# Nanobody substitutions against a BLUF domain-containing protein

Target, a BLUF domain-containing protein from Pseudomonadota: MDMSDLACWMYISRATILREDADQAIDAIVAVSRPRNAALQITGALVFSGDSFAQAIEGPAEAVAELRALIARDMRHAELMTVADGEQSSRDFASWSLAYSGTAHFVAREIERIRAAIHSEPYHSQRDLRRLLGELSS

Starting nanobody, numbered sequentially along the chain: EVKLVESGGGLVQPGGSLRLSCAASGSNSNFIEIGWYRQTPGKQRDLVADISIFGFPFYGDSVKGRFTISRDNTKNTVYLQMNSLKPEDTAVYYCYGENRSGQTYWGQGTQVTVSS

Predicted structure:
């Protein structure tokens, strides 16, 4: 079945959550997000590296736009940078999940490398973030 | 049960070389990151080197160019080749790994002493 109005949005942001509060904060995010995103037909992946969030959301264009606005107002992060947005021909994710929450230096470094290259290498940044989110989801 | 076991530490002269090994048992390539930290008495553990699930190595600034990390997935073992050793490399070296769920595993540590 073709999803002609399927949209995607990918972003990176800096977390404002204190590290000592991170487990509780991430649990709260997931508890709200999983049922809401399922109801909105939103699939994707969220990553938390201790210092940063990265996420892809995909779904009906109106639902993606509404969720993007909610995420942009969320006080648990700042310095939000869009890595990719627009129409998409198919879904990359079967459901919405927290793909990773942890302290691996590799994850943090990859997010920072992508963040630094968003403007100079936009297509590589998009490809690399999609790869990171996909690998951590599997 | 996941275990990380280090070997290869010892006493070496400045300018010498050592090769550390870290054998992981009870798991099969489920670490997104595995590598080495080191610690001197009274200090926090410092990152020495790690290697990601993508196979990309990373090195702390003080060891870049002198140390090489590698991973043998068939033996579930990580190696740290340490060349051009300096007295300031003296420390206990710990293997560590982190899985997709964010769980961290640490080895027991192996002493490296660089002294004439």
């Amino acid at each position: 079945m073709d999803m002609s109005d399927l949209a995607c949005w990918m972003y990176i942001s800096r977390a404002t959550i204190l590290r000592e509060d991170a487990d509780q904060a991430i649990d709260a995010i997931v508890a709200v997000s999983r049922p809401r995103n399922a109801a909105l037909q939103i699939t994707g992946a969220l990553v938390f590296s201790g210092d940063s969030f990265a996420q892809a959301i995909e779904g009906p264009a109106e639902a993606v736009a509404e969720l993007r606005a909610l995420i942009a107002r969320d006080m648990r992060h700042a310095e939000l940078m869009t890595v990719a947005d627009g129409e998409q021909s198919s879904r990359d994710f079967a459901s919405w999940s927290l793909a990773y929450s942890g302290t691996a230096h590799f994850v943090a470094r990859e997010i920072e490398r992508i963040r630094a290259a968003i403007h100079s290498e936009p297509y590589h940044s998009q490809r690399d973030l999609r790869r990171l989110l996909g690998e951590l989801s599997s | 049960e996941v275990k990380l076991v280090e070997s290869g530490g010892g006493l070496v002269q400045p300018g010498g070389s050592l090769r550390l090994s870290c054998a992981a048992s009870g798991s099969n390539s489920n670490f997104i990151e595995i590598g080495w930290y080191r610690q001197t008495p009274g200090k926090q553990r410092d990152l020495v080197a790690d290697i990601s699930i993508f196979g990309f190595p990373f090195y702390g600034d003080s060891v870049k160019g002198r140390f090489t990390i590698s991973r043998d997935n068939t033996k579930n073992t990580v190696y740290l080749q340490m060349n051009s050793l300096k007295p300031e490399d003296t420390a206990v070296y710990y293997c560590y790994g982190e899985n997709r769920s964010g769980q961290t595993y640490w080895g027991q540590g192996t002493q490296v002493t660089v002294s004439s």

All structures and binding outcomes here were computed, and none was measured.

## Round 1: S101V

The binder's Ser101, in CDR3, only grazed the target's Ser101. Valine left computed binding essentially unchanged, and the starting design was kept. The contact stayed just as faint, suggesting little depended on it.

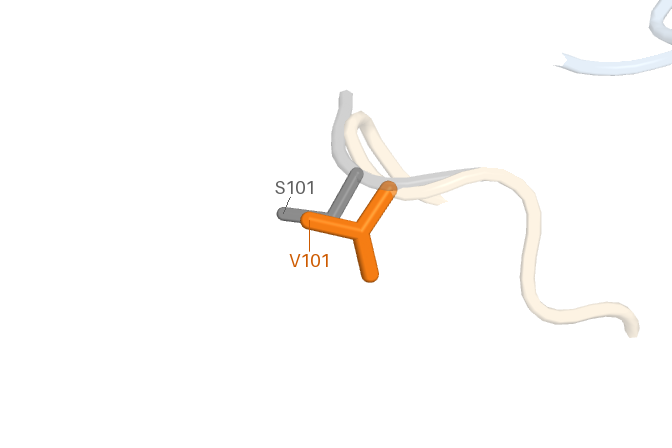
S101V, with no target residue near enough to draw; close-ups show old side chains in gray, new ones in orange and target residues in blue. Throughout, dashed lines are the polar contacts of just the one model drawn; the text counts only contacts that most of the models share.

## Round 2: F54L

Phe54 in CDR2 lay against target Phe106, Arg131 and Glu135. The calculation had no real preference for leucine, which was not adopted. Leucine reached the same residues, so an aromatic ring appeared unnecessary here.

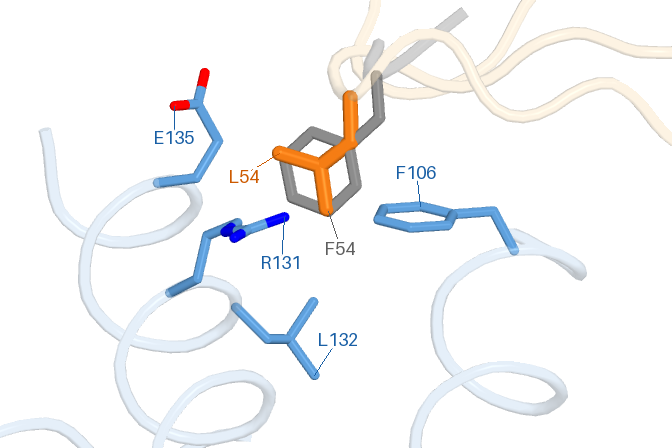
F54L beside target Phe106, Arg131, Leu132 and Glu135.

## Round 3: I32W

Ile32 in CDR1 nestled against target Tyr100, Ala104 and Leu136. Tryptophan was strongly disfavored by the calculation. No reliable pose emerged, perhaps because the indole was too large for this hydrophobic patch.

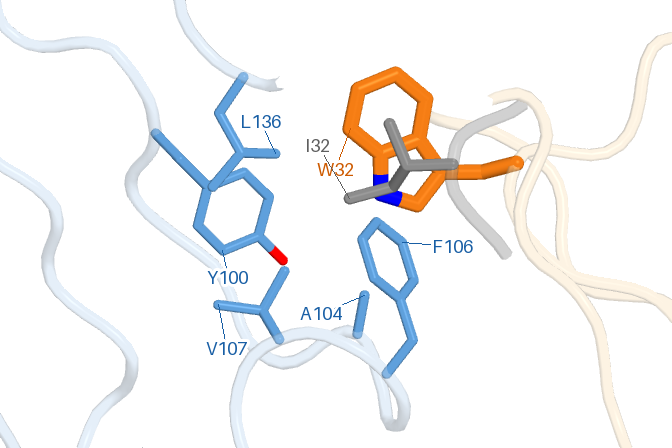
I32W among target Tyr100, Ala104, Phe106, Val107 and Leu136.

## Round 4: I34M

Ile34 in CDR1 had no consistent contact with the target. With methionine, computed binding went up, making this the best design so far.

Met34 also stayed off the target, so the effect was probably indirect, perhaps through packing beneath the loop. Binder Ile32 picked up target Phe106, and Phe54 lost Arg131. Binder Arg100 gave up its salt bridge to Glu135 and gained a hydrogen bond to the Leu136 backbone.

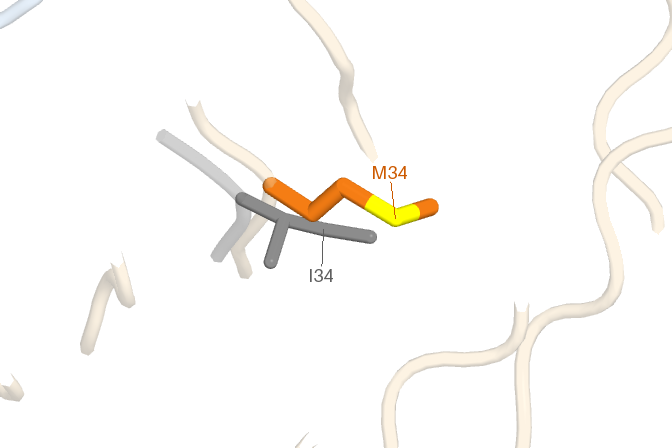
I34M, with no target residue near enough to draw.

## Round 5: R100L

Arg100 in CDR3 hydrogen-bonded to the backbone of target Leu136. Computed binding fell sharply with leucine, and the complex could not be placed with confidence. A leucine side chain cannot donate that bond, which may explain the loss.

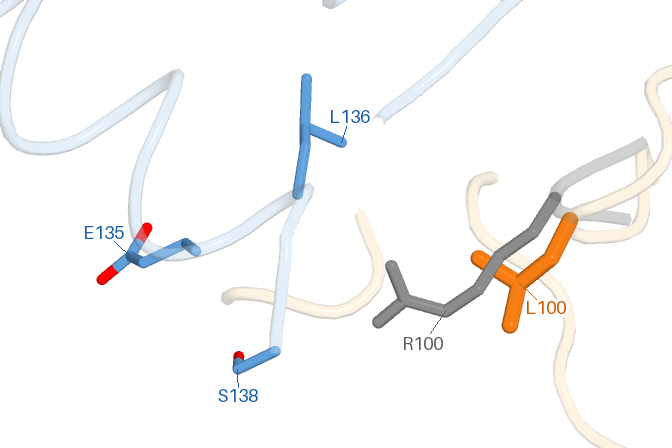
R100L near target Glu135, Leu136 and Ser138.

## Round 6: F54Y and T104S

Binder Phe54 rested on target Phe106 and Glu135, while Thr104 in CDR3 brushed Thr103. The calculation heavily disfavored the pair. With no dependable pose and neither substitution tried alone, the cause remained open.

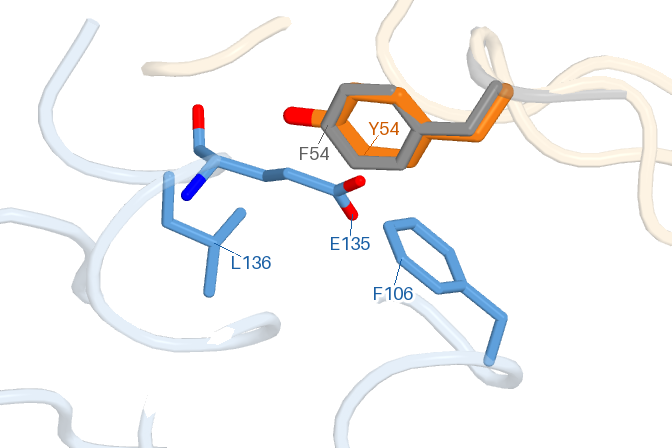
F54Y beside target Phe106, Glu135 and Leu136.

## Round 7: F54I and Y96R

Binder Phe54 again started against target Phe106 and Glu135, and Tyr96 in CDR3 lightly touched His105. Together the substitutions lowered computed binding.

Ile54 kept Glu135 but lost Phe106, and Arg96 only skimmed Thr103 and His105. Since leucine had kept Phe106, isoleucine's branching near the backbone may have fitted less well, though Y96R could also have been responsible.

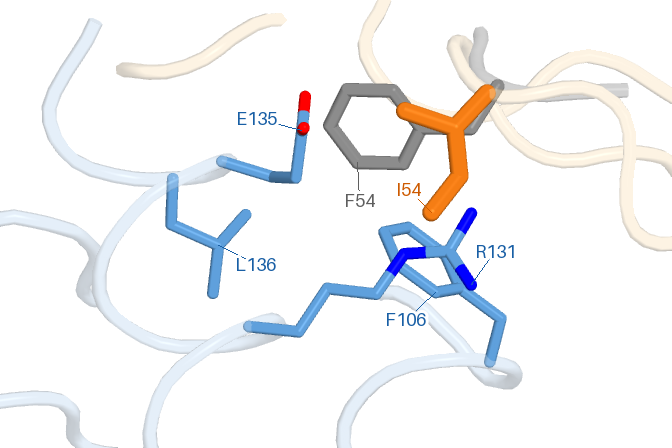
F54I beside target Phe106, Arg131, Glu135 and Leu136.

## Round 8: F56Y

Phe56 in CDR2 made only glancing contact with target Arg131. Tyrosine was favored by the calculation and joined I34M in the best design so far. It hydrogen-bonded to target Glu135, a natural partner for the added hydroxyl. That bond probably drove the gain, even as binder Ile32 lost touch with Ala104.

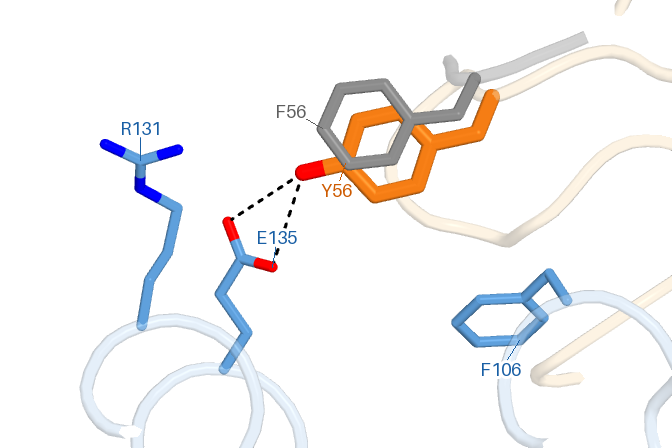
F56Y near target Phe106, Arg131 and Glu135.

## Round 9: D50Q

Asp50 in CDR2 sat against target His105 and formed a salt bridge with Arg109. Glutamine sent computed binding far down.

The neutral side chain hardly reached Arg109, and the pose shifted. Binder Glu33 took up a salt bridge with Arg109 but lost Ala104 and its bond to the His105 backbone, while Ile32 left Tyr100. The charge at position 50 probably helped hold the binder in register.

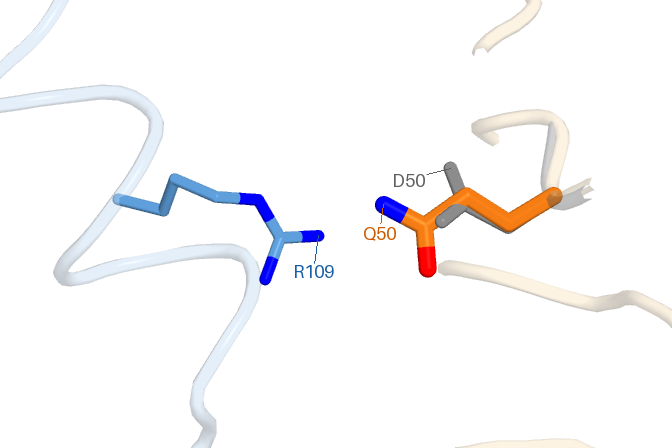
D50Q near target Arg109, with the old binder superimposed on the new pose.

## Round 10: I32V and R100L

Binder Ile32 contacted target Tyr100, Phe106 and Leu136, and Arg100 bonded to the Leu136 backbone. This combination was strongly disfavored by the calculation.

In a shifted pose, Val32 retained only Phe106. Leu100 leaned on Tyr100 and Leu136, with its backbone hydrogen-bonded to Tyr100, and binder Glu33 came away from Ala104 and His105. R100L had already been very costly alone, so valine's share was unclear.

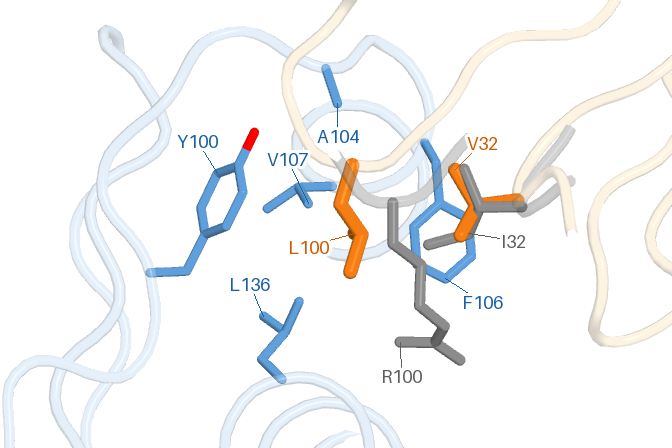
I32V and R100L near target Tyr100, Ala104, Phe106 and Leu136, with the old binder superimposed on the new pose.

## Round 11: G102R

The binder's Gly102, in CDR3, just reached the target's Ser101 and Gly102. Computed binding held steady with arginine, and glycine stayed.

Arg102 lay against both residues, hydrogen-bonded to Ser101 and formed a salt bridge with target Asp23. However, the binder's framework residues Tyr37 and Leu47 let go of His105, which may have cancelled the benefit.

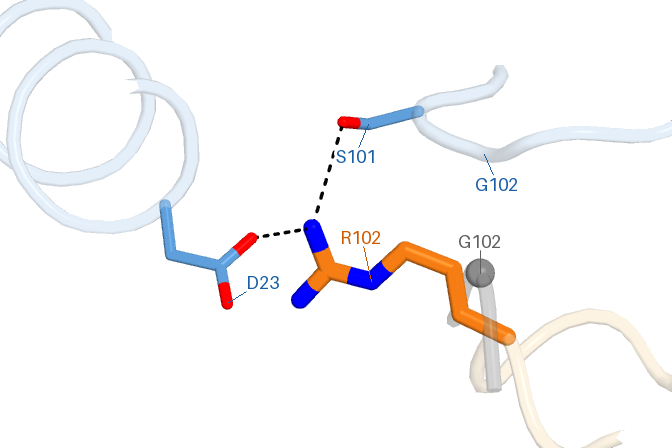
G102R beside target Asp23, Ser101 and Gly102.

## Round 12: E33Y

Glu33 in CDR1 ran along target Ala104, His105 and Phe106, hydrogen-bonding to the backbone of the latter two. With tyrosine, computed binding dropped steeply and no trustworthy pose was found. A carboxylate suits exposed backbone NH groups at the start of a helix, and a bulky ring probably could not take its place.

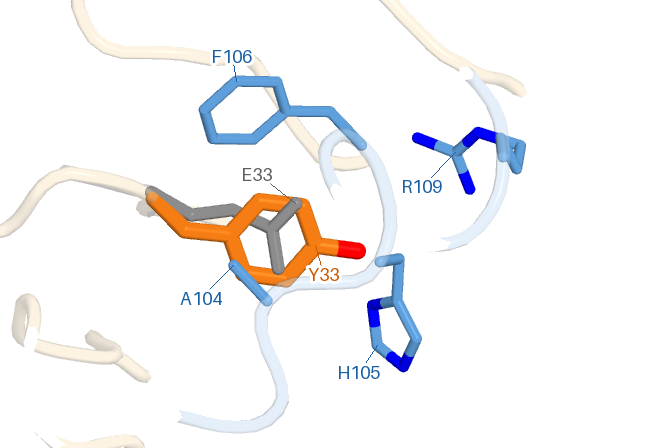
E33Y laid onto the earlier design's pose, near target Ala104, His105, Phe106 and Arg109.

## Round 13: E98V

Glu98 in CDR3 hydrogen-bonded to target Tyr100, Thr103 and the backbone of Thr103 and Ala104, also packing against that stretch. Valine was neither favored nor disfavored by the calculation and was not kept.

Val98 touched only Ala104, and binder Tyr56 lost its bond to Glu135. Meanwhile, binder Ile32 regained Ala104 and Phe54 reached Arg131 and Leu132. The glutamate's bonds seemed dispensable, perhaps offset by this packing or by the cost of burying a charge.

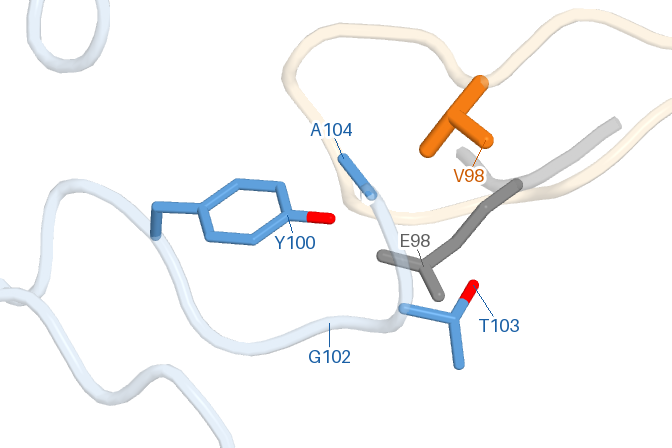
E98V near target Tyr100, Gly102, Thr103 and Ala104.

## Round 14: P57I

Pro57 in CDR2 made no lasting contact with the target. Isoleucine raised computed binding by a large margin and was carried forward.

Ile57 did not engage the target either, but neighboring Tyr56 now settled against target Phe106, Glu110 and Glu135. Removing proline's backbone constraint may have let the loop seat that ring better.

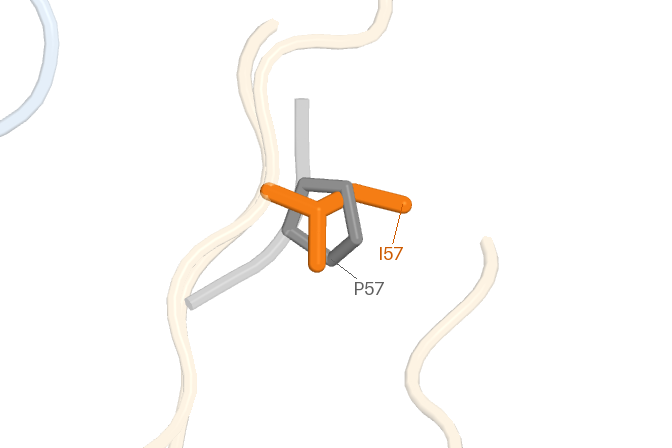
P57I, with no target residue near enough to draw.

## Round 15: N28I and E98L

Asn28 in CDR1 had no regular target partner, while Glu98 still hydrogen-bonded to target Tyr100, Thr103 and the Ala104 backbone. The calculation favored the pair, and both entered the best design so far.

Ile28 remained off the target, Leu98 rested on Ala104, and binder Arg100 added a hydrogen bond to the Ala99 backbone. Leucine plausibly suited the alanine's nonpolar surface, but neither substitution could be credited separately.

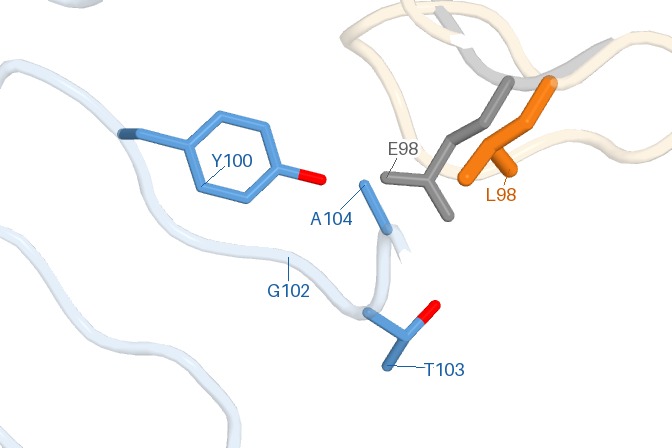
E98L near target Tyr100, Gly102, Thr103 and Ala104.

## Round 16: E33D

Binder Glu33 still lay along target Ala104, His105 and Phe106 with its backbone bonds intact. Computed binding went down with aspartate. Asp33 only skirted those residues and lost the hydrogen bonds, suggesting that the same charge, one methylene shorter, lacked the reach.

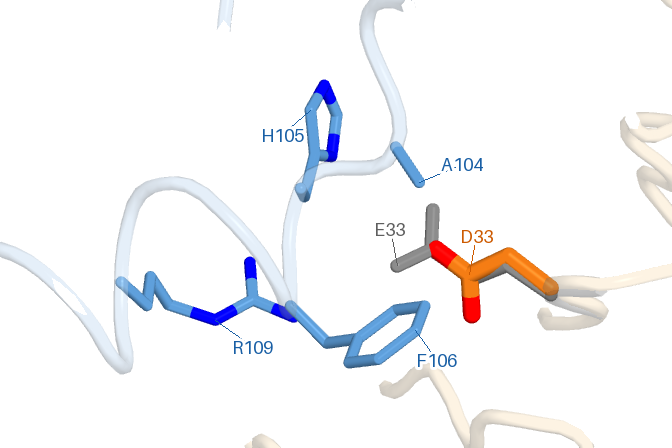
E33D near target Ala104, His105, Phe106 and Arg109.

## Round 17: F58G

Phe58 in CDR2 leaned on target Arg109. Glycine made little difference to computed binding, and phenylalanine was retained. Gly58 scarcely met Arg109, while binder Leu47 gained contact with His105. Either the ring contributed little or that contact compensated.

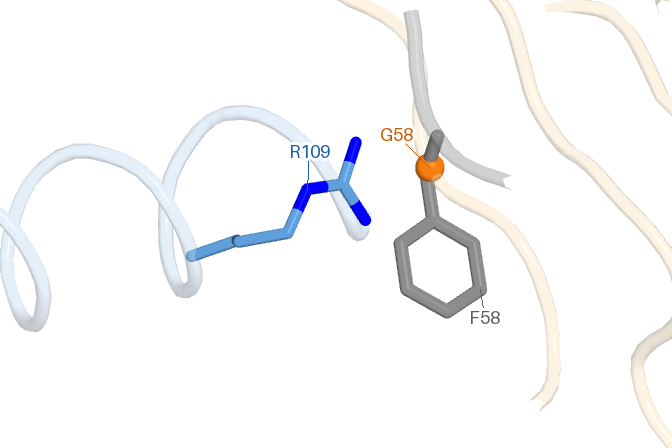
F58G near target Arg109.

## Round 18: L98F

Binder Leu98 sat on target Ala104. Phenylalanine was disfavored by the calculation. It covered Thr103 as well as Ala104, and binder Tyr96 moved against His105. These added contacts did not explain the decline, though the ring may have been too bulky.

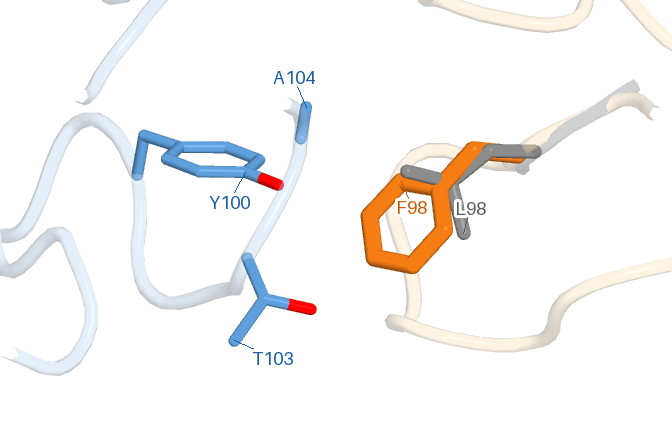
L98F near target Tyr100, Thr103 and Ala104.

## The final design

The best design overall came from round 15 and carried N28I, I34M, F56Y, P57I and E98L. Its computed binding was far above that of the starting nanobody, and its interface was predicted with confidence.

Final sequence: EVKLVESGGGLVQPGGSLRLSCAASGSISNFIEMGWYRQTPGKQRDLVADISIFGYIFYGDSVKGRFTISRDNTKNTVYLQMNSLKPEDTAVYYCYGLNRSGQTYWGQGTQVTVSS

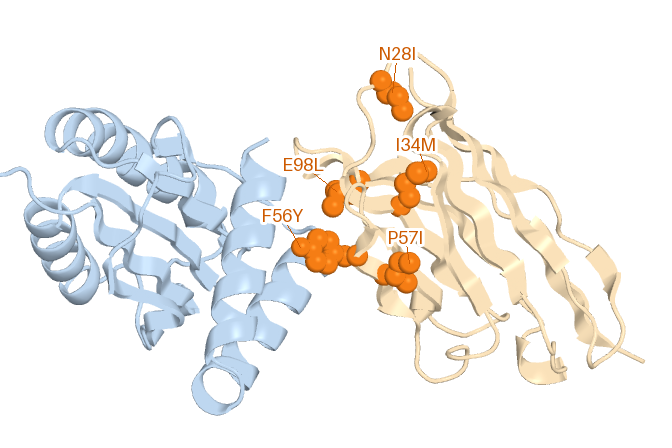
The final complex, with the target in pale blue, the binder in pale orange and the side chains that differ from the start as orange spheres.

## What this target wants from a binder

The predictions favored a binder anchored on target Ala104, His105, Phe106 and Arg109. Binder position 33 needed glutamate's reach to the backbone, and position 50 an acid facing Arg109. Framework Tyr37 added a hydrogen bond to His105.

Around that anchor, they favored a moderately sized hydrophobic residue at binder position 32 against target Tyr100 and Phe106, phenylalanine or leucine at 54 against Phe106, tyrosine at 56 bonding to Glu135, and arginine at 100 bonding to the Leu136 backbone. Position 98 accepted valine or leucine against Ala104, while 58, 101 and 102 tolerated the substitutions tried. Met34 and Ile57 improved predicted binding without consistent target contacts of their own.

The calculation argued against large rings at 32, 33 and 98, a shorter acid at 33, a neutral amide at 50, leucine at 100 and proline at 57.